# A minibinder against a Gloeophyllum trabeum BRCT domain-containing protein

A phenylalanine, with a leucine and a cysteine just before it, marks the loop where the starting design sat on its target, a BRCT domain-containing protein from Gloeophyllum trabeum. The binder was an 85-residue minibinder. Nothing was measured in the lab: all structures were predicted, and each outcome was judged from those predictions.

Target sequence: MTRQIRLVVYHSCLFAAHWSFFVPSIRDANVGSRLHVTGDVRSGFQHAISRNYDLRQTARSHTTYLLADIDDQYVEDYPSVEDIPEAPVEPVCKLEEVVFSIPAPGPSLRRSSSGANVARVQQLNCQDWIKECVDVLVSQGIFPNSAVDALKNAPRN

Starting binder: QSLREVLESLGFSEETKYILEEAYIKAMKKGDTSSFVKELAEVLKKEGAIELGKEKNVRVELLGNIIVIIIYSKRGVDVRKANIN

Here is the predicted structure of the unmutated complex.
Amino acid sequence: MTRQIRLVVYHSCLFAAHWSFFVPSIRDANVGSRLHVTGDVRSGFQHAISRNYDLRQTARSHTTYLLADIDDQYVEDYPSVEDIPEAPVEPVCKLEEVVFSIPAPGPSLRRSSSGANVARVQQLNCQDWIKECVDVLVSQGIFPNSAVDALKNAPRN
Amino acid sequence: QSLREVLESLGFSEETKYILEEAYIKAMKKGDTSSFVKELAEVLKKEGAIELGKEKNVRVELLGNIIVIIIYSKRGVDVRKANIN
């Protein structure tokens, strides 16, 4: 049996879109675990999990995309049905173990007092973390190679 | 440089990004670009430019369709420019 792993793209007209993994639960495809990093380029990012996150109840403009159908051995639904927006980062399955083994991006914004062109410094954000996660999941045979192409087609805004 | 690139270079919290996006959408709907420039200036004054903490002085100007962000610090002056559209 397989489980869907989706990308949620939270659109933005002024900034890069926020990306998260969304793992639909067996009981309700609109409710599941959200796996991402949160923070900013100044202070760095932190791993974050929402449990029983309901896509229908967010006010943020978003679109979801199928990234992969993966073997169900890698995925577990959270054992309770409670909505936990900021759950402890305690993996409950192989998928979560793999993605949270990948460090969240640290601080990447330098002070501009030197007049340096900050645009030349690579700022790493949630999209970069998701991209690294997908590359690792593919390399481990958990995600199919097609997940890389699916991610390339996702909106960055 | 695009507005998106300039704003990303300044580094805002997710909460602040949401505030600025709402202000931008409202301003563009009304054709009132100066209201966005005013809100951006207030955000930068309140939050501080992330790069220098809260010791900086910031000006935001609109010259035609070009937004100009001027950051004054003890190390000098930094200028960022973008089309507002």

Each mutant was made from the best design so far, called the current lead, and compared with it.

## The target loop from Ser12 to Phe15

The first mutant swapped the binder's Leu3 to Glu and Glu21 to Lys, and the modelled interface deteriorated sharply. Leu3, in the first helix, had rested on the target's Leu14. Glu21, in the second, had hydrogen bonded to the target's Ser12 and the backbone of Cys13. The mutant could not be placed reliably. A charge beside a greasy side chain and the loss of a hydrogen bond acceptor were both plausible causes, which this pair could not separate.

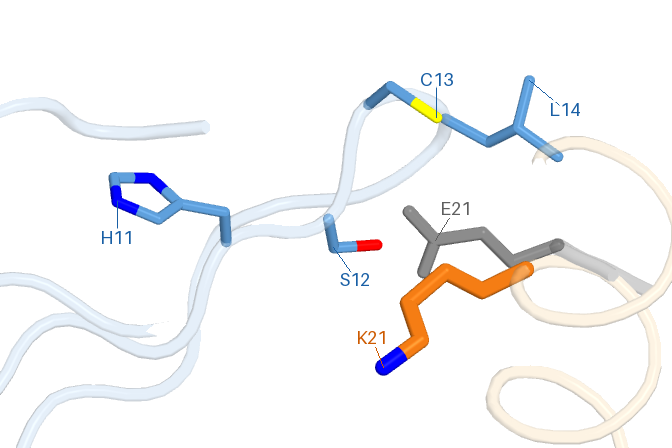
Glu21 to Lys beside the target's His11, Ser12, Cys13 and Leu14, with the old side chain gray, the new one orange and target residues blue. In every panel, a dashed line is a polar contact in that particular model; the text counts only contacts that most of the models share.

Swapping the binder's Leu7 to Ile made the modelled interface deteriorate. Leu7 had lain against the target's Leu14 and Phe15, and with isoleucine the pose became uncertain. The two side chains are equally large and similarly nonpolar, so shape probably mattered: isoleucine branches next to the backbone, which restricts its fit in a helix.

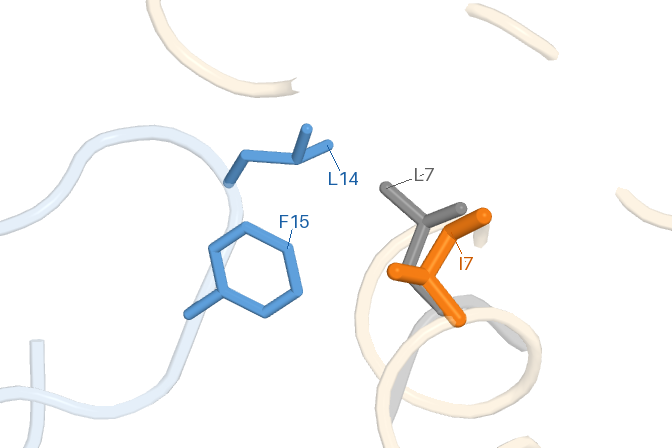
Leu7 to Ile beside the target's Leu14 and Phe15.

With Tyr24 to Lys, in the binder's second helix, the modelled interface held steady. Lysine touched the target's Cys13 and Leu14 as tyrosine had, perhaps using its hydrocarbon stem in place of the ring. Elsewhere, the binder's Ile25 left Cys13 and its Glu51 reached the target's Arg110. The current lead kept tyrosine.

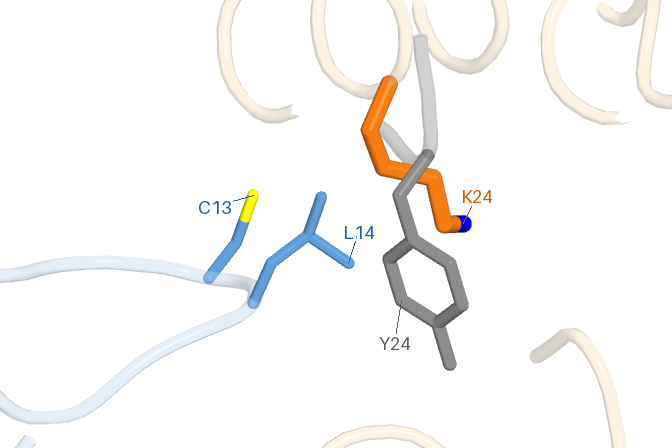
Tyr24 to Lys beside the target's Cys13 and Leu14.

The next mutant paired Gln1 to Met with Leu20 to Gln, and its modelled interface deteriorated severely. The binder's Gln1 had made no lasting contact, whereas Leu20, in the second helix, had pressed on the target's Phe15. No dependable pose emerged. A polar amide against that ring was the likelier cause, although neither swap was tested alone.

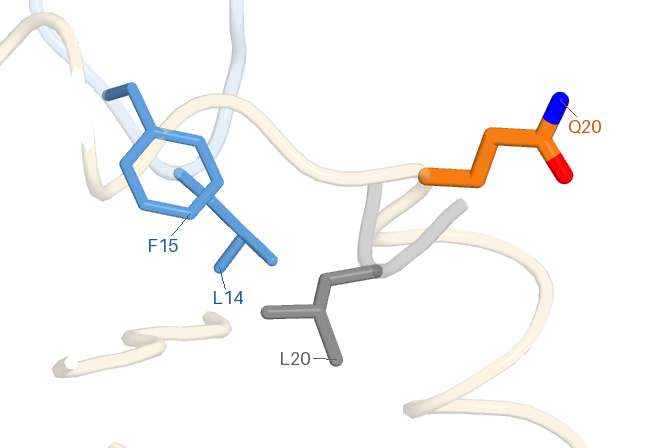
Leu20 to Gln near the target's Leu14 and Phe15, with the mutant laid onto the earlier design's pose.

The modelled interface deteriorated when the binder's Leu7 was swapped to Gln. The prediction gave no clear placement to compare with leucine's packing on the target's Leu14 and Phe15. Glutamine sits comfortably in helices, but its amide would probably find little to hydrogen bond with between those nonpolar side chains.

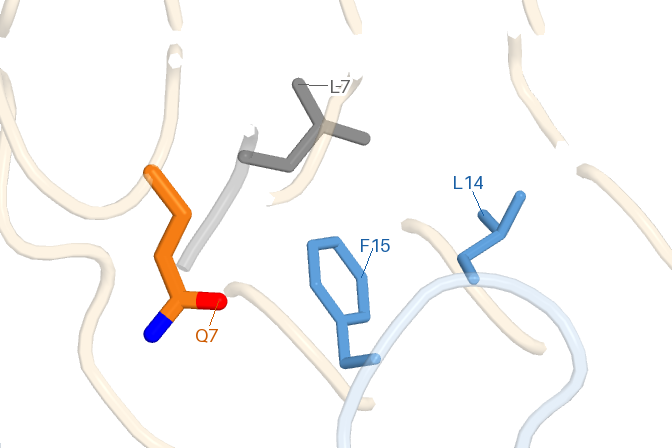
Leu7 to Gln beside the target's Leu14 and Phe15.

## The rim and the central loop

Arg75 to Ala, in a binder loop, left the modelled interface essentially unchanged. Arginine had touched and hydrogen bonded to the target's Ser113, while alanine made no consistent contact. That bond apparently contributed little, as is common where water can take over. The swap was not kept.

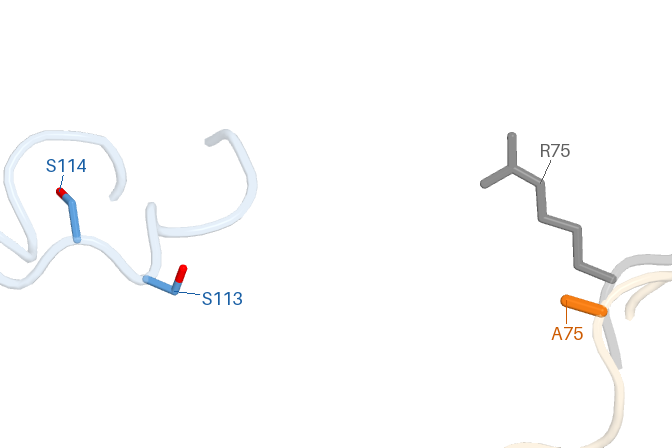
Arg75 to Ala near the target's Ser113 and Ser114.

Swapping the binder's Leu7 to Phe also made little difference to the modelled interface, and leucine stayed. The ring covered the target's Leu14 and Phe15 just as leucine had. Together with the isoleucine and glutamine mutants, this suggested that the position suited a nonpolar side chain that branches farther from the backbone, with some freedom in size.

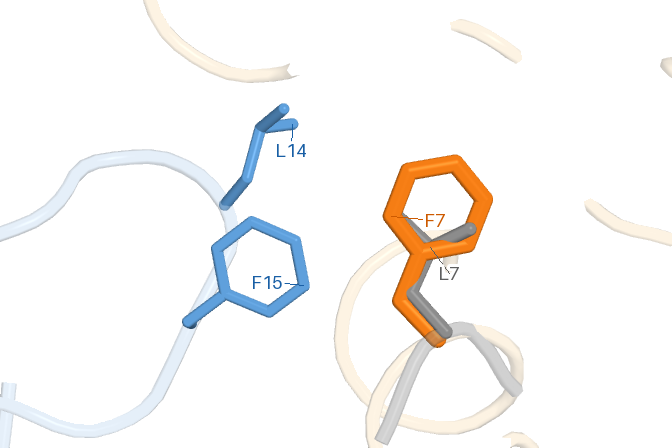
Leu7 to Phe beside the target's Leu14 and Phe15.

When the binder's Glu21 was swapped to Lys alone, the modelled interface deteriorated. The pose was again unresolved. Lysine cannot accept hydrogen bonds as glutamate can, so it probably failed to replace the links to the target's Ser12 and Cys13. The drop was smaller than in the first mutant, hinting that Leu3 to Glu had added damage there.

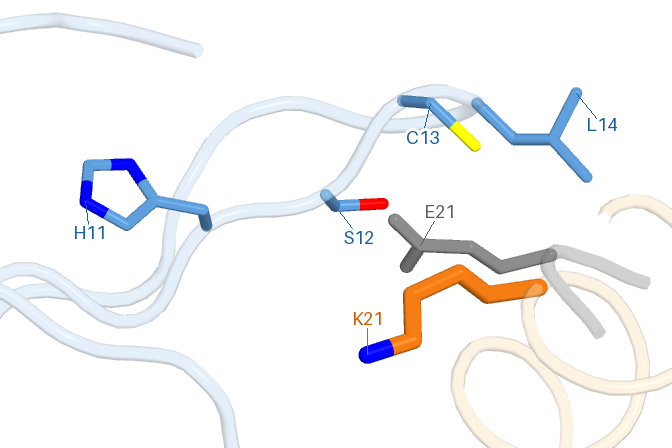
Glu21 to Lys beside the target's His11, Ser12, Cys13 and Leu14.

The modelled interface stayed level with Ser13 to Leu, in the loop before the binder's second helix. Serine had only grazed the target's Asp40, and leucine grazed Asp40 and Ser43. The extra bulk seemed to find nothing substantial to cover, and the starting design remained the current lead.

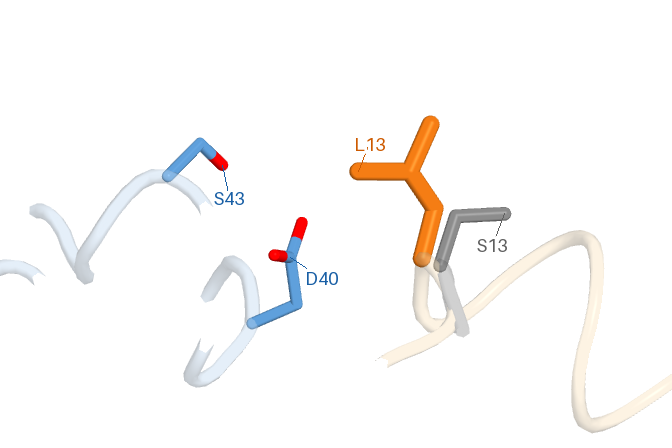
Ser13 to Leu near the target's Asp40 and Ser43.

## The target surface around His18 and Arg60

Glu14 to Trp, early in the binder's second helix, improved the modelled interface and gave a new current lead. Glutamate had merely brushed the target's Gly39 and Arg60. Tryptophan lay against His18, His36, Thr38 and Arg60, and its backbone hydrogen bonded to that of Gly39. The binder's Tyr18 also settled on Arg60, and Leu10 gained a backbone hydrogen bond to the target's Arg42. A broad indole ring suits the flat faces of histidine and arginine, which probably explained the gain.

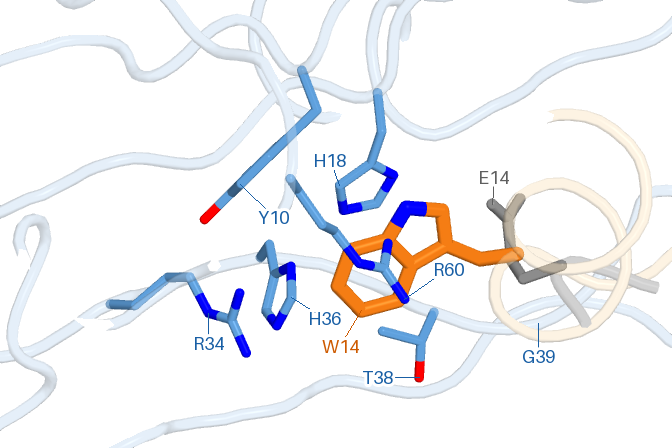
Glu14 to Trp among the target's Tyr10, His18, Arg34, His36, Thr38, Gly39 and Arg60.

Swapping the binder's Tyr18 to Phe together with Glu47 to Arg improved the modelled interface, and both were carried forward. Phe18 kept tyrosine's packing on the target's Arg60. Glu47, in the third helix, had lacked a stable contact, while Arg47 lay against the target's Arg42. The binder's Leu10 lost its bond to Arg42. Arginines can stack despite their like charges, but the contacts did not clearly explain the gain, and neither swap could be credited alone.

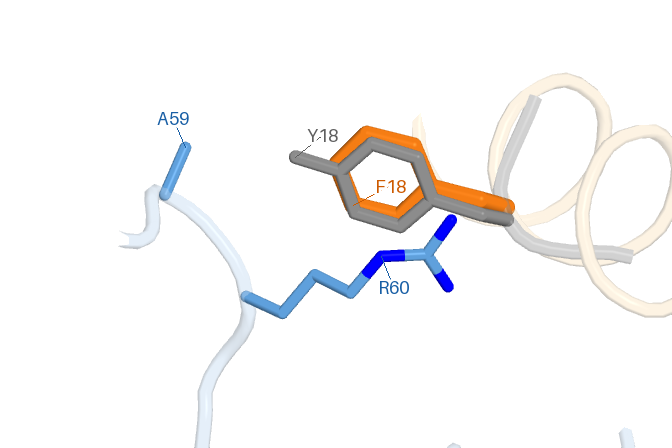
Tyr18 to Phe beside the target's Ala59 and Arg60.

Reverting the binder's Trp14 to Glu caused a steep deterioration in the modelled interface. In the current lead, tryptophan had spanned the target's Tyr10, His18, Arg34, His36, Thr38 and Arg60. Glutamate retained contact with His18 and formed a salt bridge with Arg60. Pairing those charges was evidently a poor substitute for covering the patch, so tryptophan stayed.

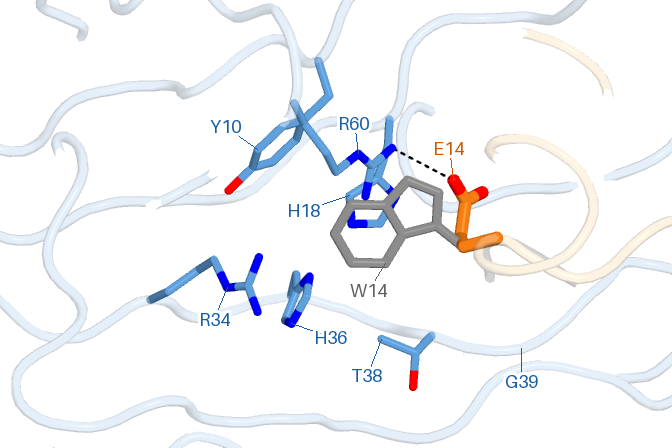
Trp14 to Glu among the target's Tyr10, His18, Arg34, His36, Thr38, Gly39 and Arg60.

## Helix contacts with the target loop and the outer edge

The modelled interface deteriorated greatly with the binder's Leu20 swapped to Phe. The new ring still touched the target's Phe15, and the binder's Glu21 gained a hydrogen bond to the backbone of target Leu14. However, the binder's Ile25 lost the target's Cys13, and Arg47 lost Arg42. These scattered changes suggested that the larger side chain disturbed how the helices sat.

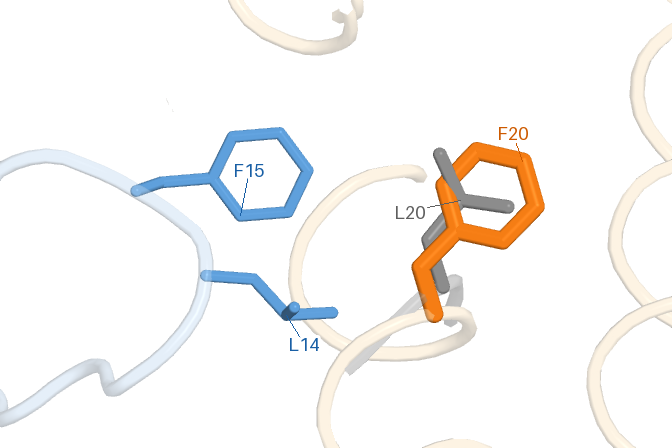
Leu20 to Phe beside the target's Leu14 and Phe15.

A mutant combining Glu8 to Leu with Leu20 to Val showed a large deterioration in the modelled interface. The binder's Glu8, in the first helix, had packed on the target's Phe15 and hydrogen bonded to the backbone of Ala16. Leucine could not make that bond and only skimmed Phe15 and Arg42, while Val20 still met Phe15. The binder's Arg4 and Phe36 lost the target's Asn157 and Leu14, respectively, and new hydrogen bonds from binder residues 4, 9 and 21 apparently did not compensate. Either swap could have been responsible.

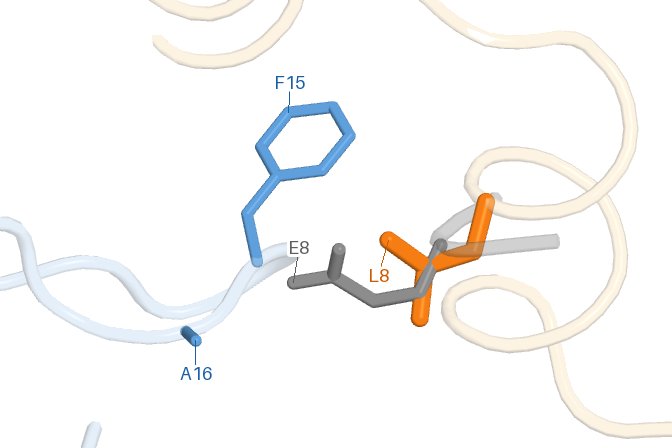
Glu8 to Leu beside the target's Phe15 and Ala16.

Shortening the binder's Glu21 to Asp improved the modelled interface, and this mutant became the current lead. Aspartate kept the contacts with the target's Ser12 and Cys13 and added a hydrogen bond to the backbone of Leu14. Glutamate had made that bond in the two preceding mutants, so the bond alone was no guarantee. The shorter side chain may have held its carboxylate against the loop with less strain.

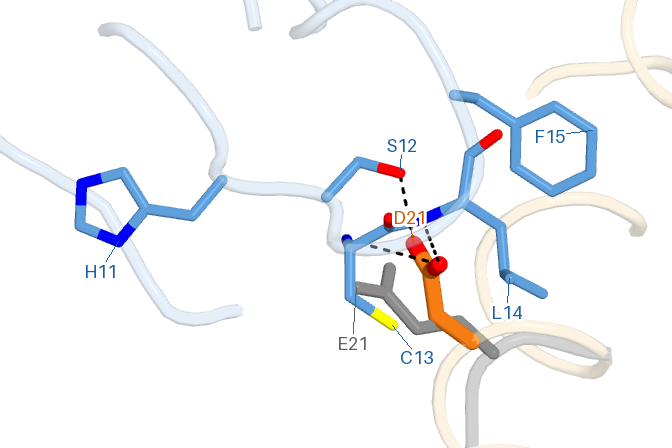
Glu21 to Asp beside the target's His11, Ser12, Cys13, Leu14 and Phe15.

Ser73 to Tyr, in the binder's second strand, left the modelled interface much as it was. Serine had scarcely reached the target's Ser113, whereas tyrosine rested on Gly115. This peripheral contact seemed to add little, and the swap was not kept.

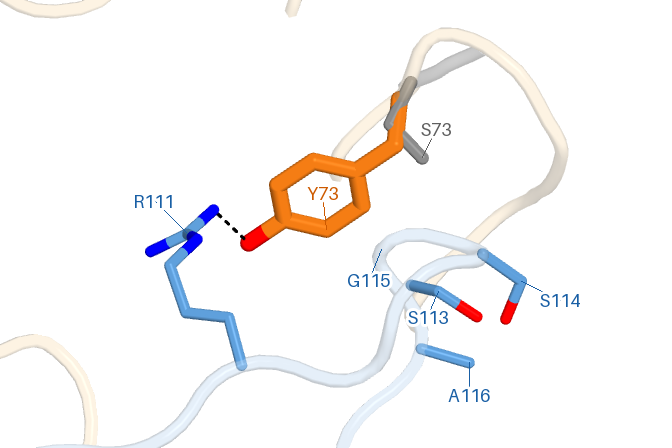
Ser73 to Tyr near the target's Arg111, Ser113, Ser114, Gly115 and Ala116.

## The resulting complex

The best design carried Glu14 to Trp, Tyr18 to Phe, Glu21 to Asp and Glu47 to Arg. Its modelled interface was confidently predicted and greatly improved over the start.

Final binder: QSLREVLESLGFSWETKFILDEAYIKAMKKGDTSSFVKELAEVLKKRGAIELGKEKNVRVELLGNIIVIIIYSKRGVDVRKANIN

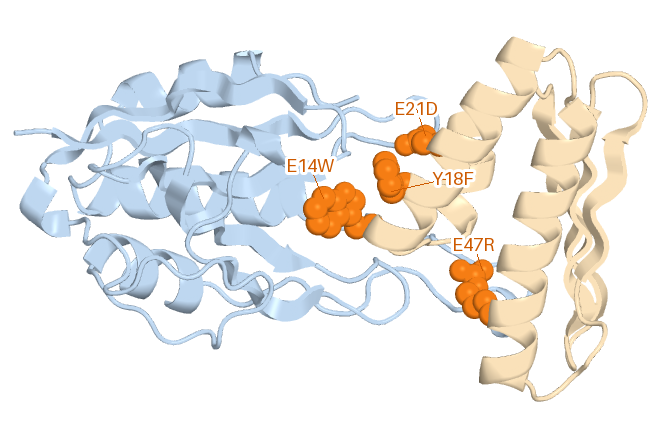
The whole final complex, with the target pale blue, the binder pale orange and the side chains that differ from the start as orange spheres.

## What the target wanted

The predictions favored close nonpolar packing around the target's Leu14 and Phe15. Binder position 7 accepted leucine or phenylalanine, but suffered with isoleucine or glutamine. Position 20 did best with leucine: phenylalanine was costly, while glutamine and valine appeared only in poorly performing pairs. The binder's Leu3, Phe12 and Phe36 completed this packing, and Arg4 and Glu8 hydrogen bonded to the loop's backbone, though none was tested alone.

At binder position 21, the models preferred a short carboxylate facing the target's Ser12, Cys13 and Leu14, and disfavored lysine. At position 14, they favored tryptophan over glutamate to cover the target's His18, His36, Thr38 and Arg60. The binder's Phe18 and Arg47 were supported only as a pair. Positions 13, 24, 73 and 75 tolerated the swaps tried, with no predicted gain.